Designing a minibinder for an ABM domain-containing protein

How can one binder suit a surface that mixes aromatic rings and prolines with charged side chains and exposed backbone? Nonpolar groups favor burial, while polar groups need partners to replace the water they lose. This site, on an ABM domain-containing protein from Alphaproteobacteria, poses both problems.

Target sequence: MYIAMNRFKVATGSEGDFETVWRSRDSSLPEVPGFVEFRLLRGKVNDEEGYTLYSSHTVWKSEADFQHWTKSESFRAAHRNAGDHKAIYKGPPVFEGFNVVDGI

Starting binder, 86 residues: MKEKVRKALQQDFNDNAIEDFFYYANLYITPYDDLNEAKKQFAIFFYEVVEEYQKKYNKKISKKKTKEYLEELFLLMDDMWEKKLQ

Modelled complex:
């Protein structure tokens, strides 16, 4: 079991637009081999830097299944049209991936 | 390194598209376990985005120039990869 998280710094005032982007995505994730679940997580507001922290949270049967997805057309399609959304973000996303420790 | 790459890309791309390329270079660095794979997958994506840009702005960019821009972005990816390992 593998958990992939992608952290987003969403500019203050753009939270609604950001969440709309995710709600309106044509998601093919449920059809991807090894996909288990997806959540979008809202974190704390950083007033000093002017953003709200968000994280995507995807669960995969294995890290290999996740990596196979990142090499697929489904992945590229999900990330197309970047030119229309960058005002939403305070920088690039930060990725963190974790293999689940058995028996805990 | 970013400013050198930006100046090269400004020959054919607007600033908005250049910031997108920087965003995508960073996106493609992290999920792969080796830099050559990251570059391969980024290249596939980059050529698709450039084709869409040419259609959107009714602009022709030669295959030679497109490859030169990709190679400039690879220099940026080299730097990002080294920072990832630290």
């Amino acid at each position: 079991m593998y958990i992939a998280m992608n952290r987003f710094k969403v500019a203050t005032g753009s939270e609604g637009d950001f969440e709309t982007v995710w709600r309106s995505r044509d998601s093919s994730l449920p059809e991807v081999p090894g996909f288990v679940e997806f959540r979008l997580l809202r974190g704390k507001v950083n007033d000093e830097e002017g953003y709200t922290l968000y994280s995507s949270h995807t669960v995969w049967k294995s890290e290999a299944d996740f990596q196979h997805w990142t090499k697929s057309e489904s992945f590229r399609a999900a990330h197309r049209n970047a030119g229309d959304h960058k005002a939403i973000y305070k920088g690039p996303p930060v990725f963190e991936g974790f293999n689940v420790v058995d028996g805990i | 390194m970013k400013e050198k790459v930006r100046k090269a890309l400004q020959q054919d791309f607007n600033d908005n598209a250049i910031e997108d390329f920087f965003y995508y270079a960073n996106l493609y660095i992290t999920p792969y376990d080796d830099l050559n794979e990251a570059k391969k997958q980024f290249a596939i994506f980059f050529y698709e985005v450039v084709e869409e840009y040419q259609k959107k702005y009714n602009k022709k960019i030669s295959k030679k120039k497109t490859k030169e821009y990709l190679e400039e972005l690879f220099l940026l990816m080299d730097d990002m990869w080294e920072k990832k390992l630290q």

All structures and binding outcomes here are computed rather than measured. The binder meets the target mainly through its second and third helices. Each design makes one or two swaps in the reference, the best binder so far, and is compared with it.

Q: Does E48D damage the interface?

A: No, predicted binding holds, and the start remains the reference. In the binder's third helix, Glu48 forms salt bridges with target Arg76 and Arg80. The shorter aspartate keeps only the Arg80 bridge, which appears sufficient.

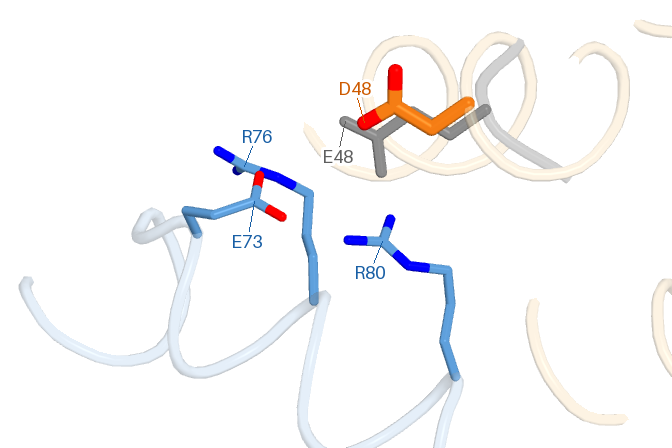
E48D beside target Glu73, Arg76 and Arg80, with the old side chain gray, the new one orange and target residues blue. Each close-up shows one of several predicted models, with close polar atoms joined by dashes; some don't hold up in repeat predictions, and the text doesn't count them.

Q: What do Y28F and Q41M do to the strength of the complex?

A: Nothing notable is predicted, so neither is kept. Phenylalanine in the second helix rests against target Phe75 as tyrosine does, and methionine in the third preserves glutamine's contact with target Lys71. Binder Glu37 gains a salt bridge to that lysine without evident benefit.

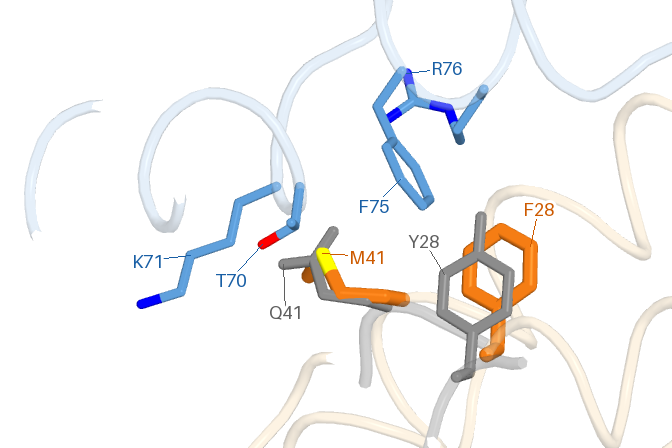
Y28F and Q41M near target Lys71 and Phe75.

Q: Does N16H help or harm binding?

A: Neither, by prediction, and the reference stands. Binder Asn16, in the second helix, hydrogen-bonds to target Lys86, whereas histidine only grazes it. The bond seems dispensable.

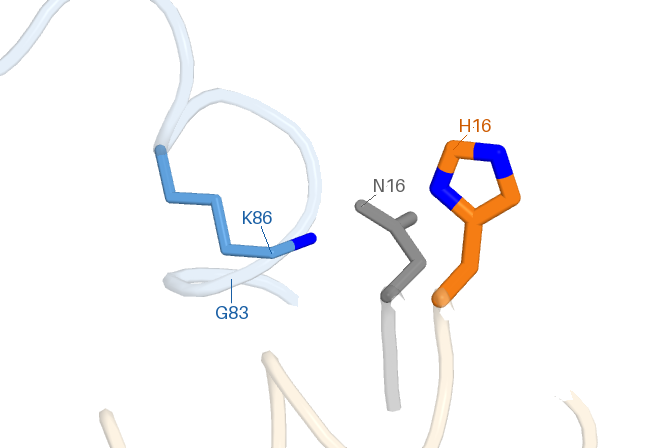
N16H with target Gly83 and Lys86.

Q: Would Y28N tighten or loosen the grip on the target?

A: Neither is expected, so tyrosine stays. The small, polar asparagine gives up contact with target Phe75 and finds no lasting replacement, suggesting that a ring here is optional.

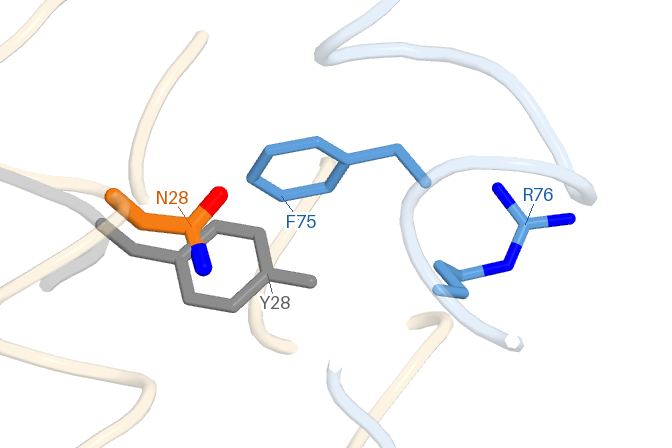
Y28N near target Phe75 and Arg76.

Q: Is E48Y damaging to binding?

A: It is; predicted binding suffers greatly, and the swap is dropped. Tyrosine removes the charge that pairs with target Arg76 and Arg80 and adds bulk. Either could be responsible, but the modelled complex is too uncertain to show new contacts.

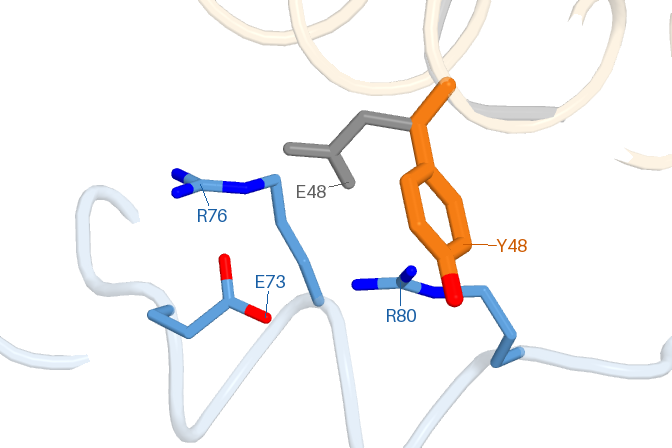
E48Y laid onto the reference pose, beside target Glu73, Arg76 and Arg80.

Q: Does E37D damage the interface?

A: No, modelled binding holds, leaving the reference unchanged. Binder Glu37, in the third helix, lies against target Lys71. Aspartate keeps that contact and adds a salt bridge, perhaps worth little because water competes for both charges.

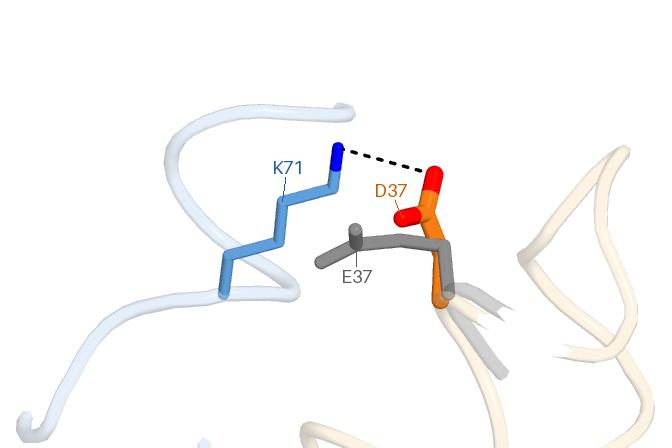
E37D beside target Lys71.

Q: What does D20Q do to the strength of the complex?

A: Nothing notable is computed, so aspartate stays. This second-helix swap trades a salt bridge with target Lys86 for faint contact with target Gly83 and Asp84. Pairing with that lysine again looks unnecessary.

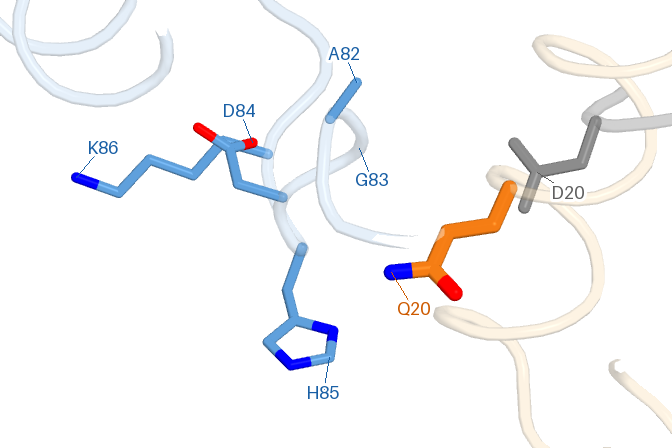
D20Q along the target loop from Ala82 to Lys86.

Q: Does T30Y help or harm binding?

A: Neither, really, in the prediction, and it is not kept. Threonine and tyrosine both meet target Phe95 from the second helix, so a larger, aromatic side chain offers no apparent advantage.

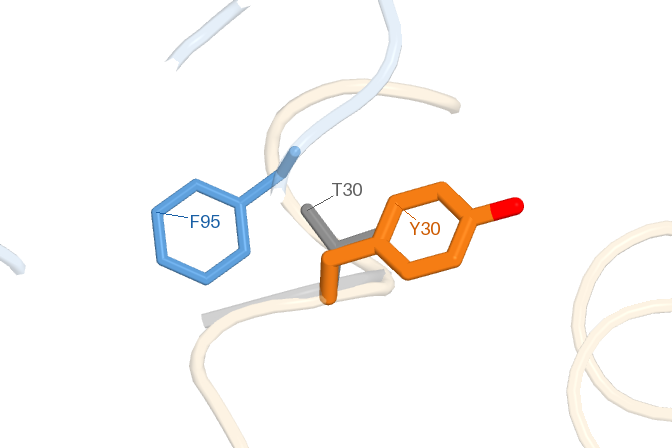
T30Y beside target Phe95.

Q: Would Q41K tighten or loosen the grip?

A: It is predicted to loosen it greatly, so glutamine stays. Neutral binder Gln41 lies against target Lys71, with target Arg76 nearby. A lysine would plausibly be repelled there, though no reliable pose emerges to confirm this.

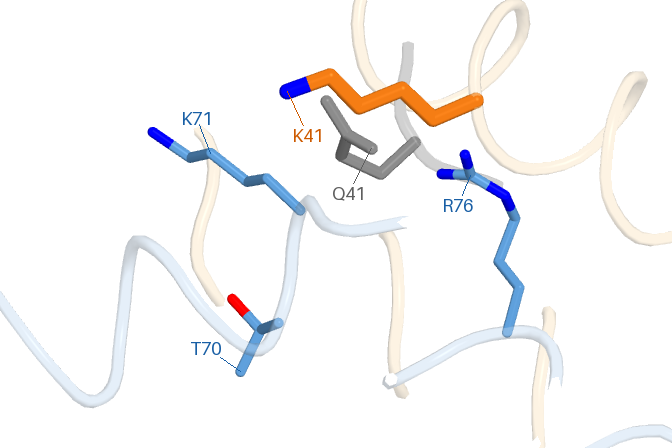
Q41K with target Thr70, Lys71 and Arg76.

Q: Is N16I damaging to binding?

A: It isn't; computed binding is stable, and the reference stands. Isoleucine cannot form asparagine's hydrogen bond to target Lys86 and scarcely reaches it. As with histidine, the loss seems unimportant.

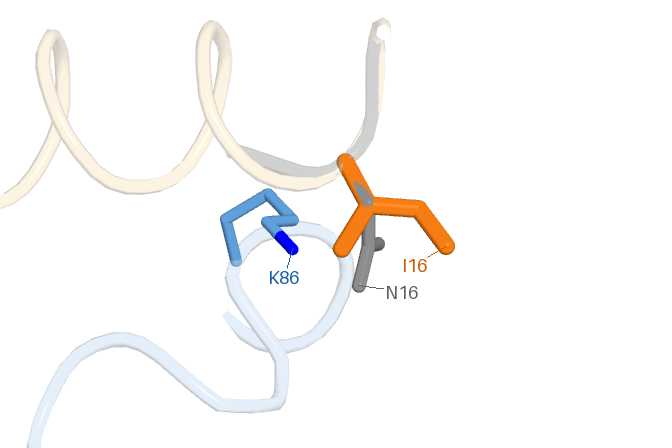
N16I near target Lys86, with the old binder laid onto the new pose.

Q: Does T30Q damage the interface?

A: No, it benefits predicted binding, and this design becomes the reference. Glutamine sits against target Phe95 just as threonine does, while binder Val49 gains contact with target Arg80. A subtle shift in seating may contribute, but the local contacts do not explain the gain.

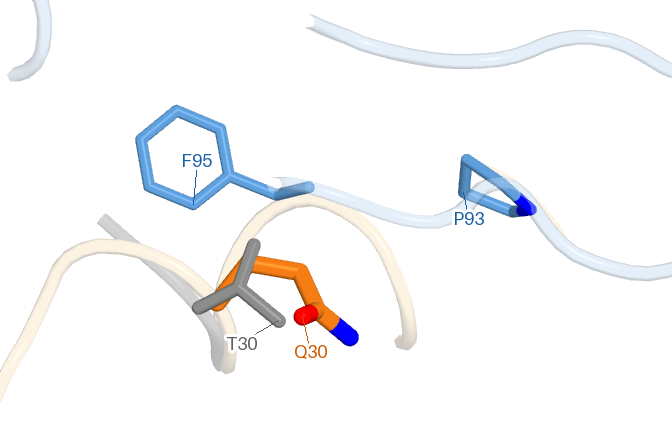
T30Q beside target Pro93 and Phe95.

Q: What does P31I do to the strength of the complex?

A: It greatly strengthens the modelled complex and joins T30Q in the reference. Binder Pro31, ending the second helix, touches target Phe66 and Thr70. Isoleucine touches target Thr70 and Phe95 and preserves the backbone hydrogen bond to target Gln67.

Elsewhere, binder Tyr23 gains a hydrogen bond to target Asn6, binder Gln30 gains one to the backbone of target Pro93, and binder Tyr32 meets target Gln67. The branched, nonpolar side chain may fill this spot better and help its neighbors settle.

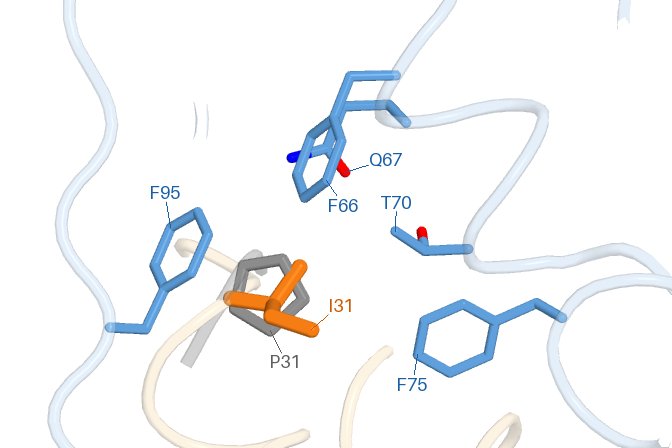
P31I among target Phe66, Gln67, Thr70, Phe75 and Phe95.

Q: Do Q30W and E48Q help or harm binding?

A: They harm predicted binding severely, and both are dropped. Tryptophan loses glutamine's hydrogen bonds to the backbone of target Pro93 and Phe95 and only brushes the latter. Binder Gln48 replaces salt bridges to target Arg76 and Arg80 with hydrogen bonds to target Glu73 and Arg80. Either loss could matter, and this design cannot separate them.

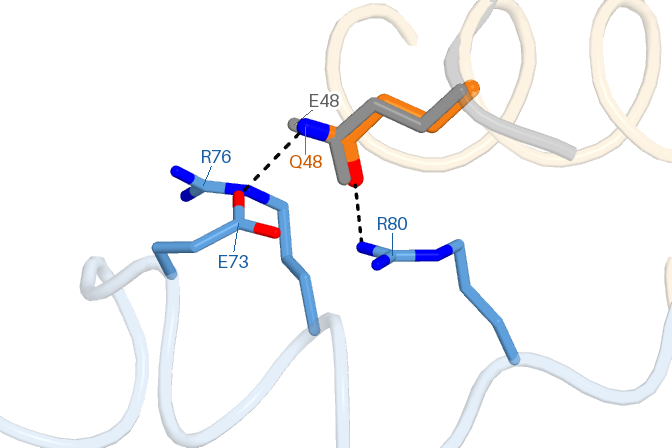
E48Q with target Glu73, Arg76 and Arg80.

Q: Would Y28L and K56H tighten or loosen the grip?

A: They are predicted to tighten it, and both enter the reference. Leucine largely withdraws from target Phe75. In the third helix, histidine gives up lysine's salt bridge to target Asp84 but still touches that residue and also meets target Ala82.

Binder Tyr24 and Ile31 gain contacts with target Phe75 and Phe66, respectively, and binder Tyr57 hydrogen-bonds to the backbone of target Ala82. Binder Glu37 loses its bridge to target Lys71, and binder Glu52 packs less against target Arg80. A better overall fit may outweigh these losses, though neither swap can be credited alone.

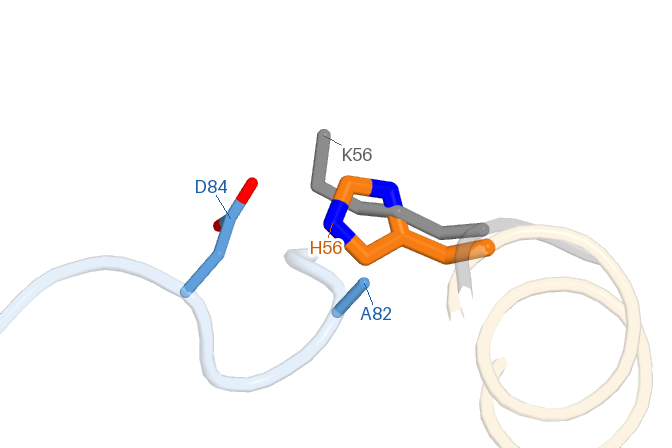
K56H beside target Ala82 and Asp84.

Q: Are L27M and L28R damaging to binding?

A: They are; computed binding suffers, so both leucines stay. In the second helix, methionine trades contact with target Pro93 for target Phe75, while arginine skims target Phe75 and Arg76. Binder Tyr23 loses its bond to target Asn6, and binder Tyr24 and Ile31 lose their newly gained contacts. Repulsion between the arginines is possible but unproven.

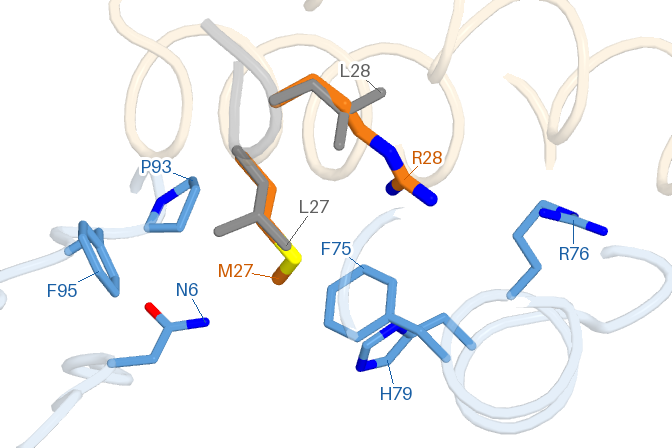
L27M and L28R with target Asn6, Phe75, Arg76 and Pro93.

Q: Do L27M and E52K damage the interface?

A: No, predicted binding holds, and the reference stands. Methionine leaves target Pro93 for target Phe75 and His79. In the third helix, lysine forfeits glutamate's salt bridge to target Arg80 but lies against it and target Asn81, while binder Glu37 regains its bridge. This casts suspicion on L28R in the previous design, although L27M is never tested alone.

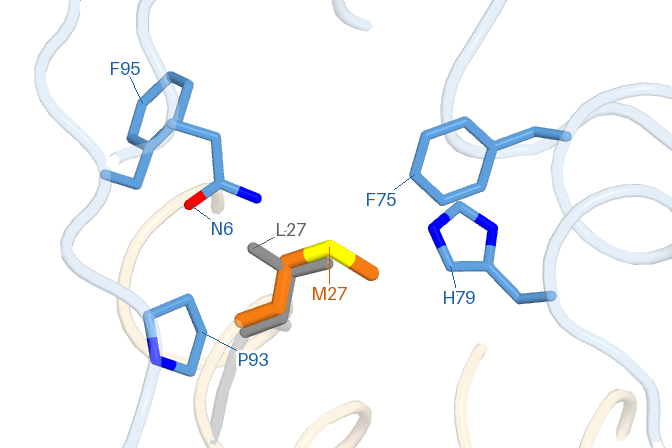
L27M near target Phe75, His79 and Pro93.

Q: What does F45D do to the strength of the complex?

A: It greatly weakens the modelled complex and is dropped. Binder Phe45, in the third helix, spreads across target Arg76, His79 and Arg80. Aspartate keeps only Arg76, forming a salt bridge, and binder contacts with target Gln67 and Phe95 also erode. A charge pair apparently cannot replace the ring's broad packing.

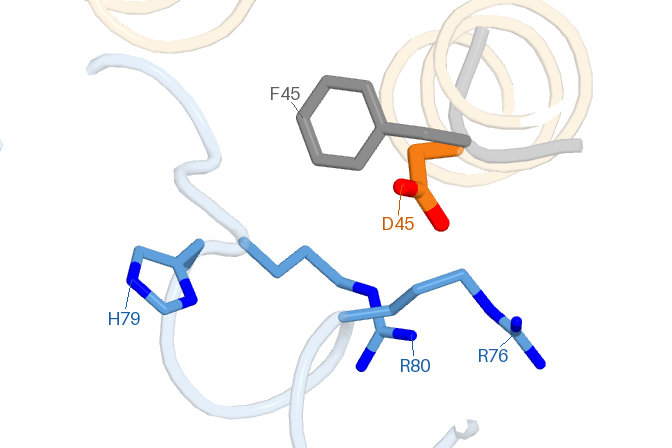
F45D beside target Arg76, His79 and Arg80.

The best design overall carries Y28L, T30Q, P31I and K56H and is predicted to bind far better than the start.

Final sequence: MKEKVRKALQQDFNDNAIEDFFYYANLLIQIYDDLNEAKKQFAIFFYEVVEEYQKHYNKKISKKKTKEYLEELFLLMDDMWEKKLQ

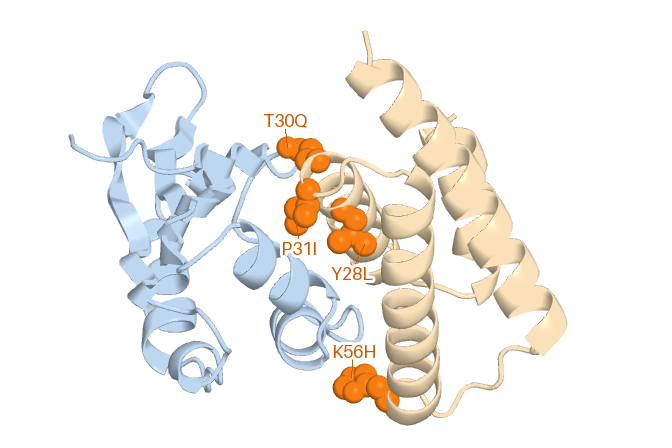
The whole final complex, with the target pale blue, the binder pale orange and side chains that differ from the start as orange spheres.

For this target, the predictions favor close packing supported by hydrogen bonds to its backbone. On the binder's second helix, that means a branched, nonpolar Ile31 against target Phe66, Thr70 and Phe95, and a polar Gln30 reaching the backbone of target Pro93 and Phe95. On the third, it means an aromatic Phe45 and an acidic residue at position 48, both facing target Arg76 and Arg80. Binder Leu28 and His56 are favored as a pair, while positions 16, 20 and 37 tolerate the swaps tried.

The predictions argue against lysine at binder position 41, aspartate at 45 and tyrosine at 48, and against pairing Trp30 with Gln48 or Met27 with Arg28. They give no reason to pursue an extra salt bridge at the expense of good packing.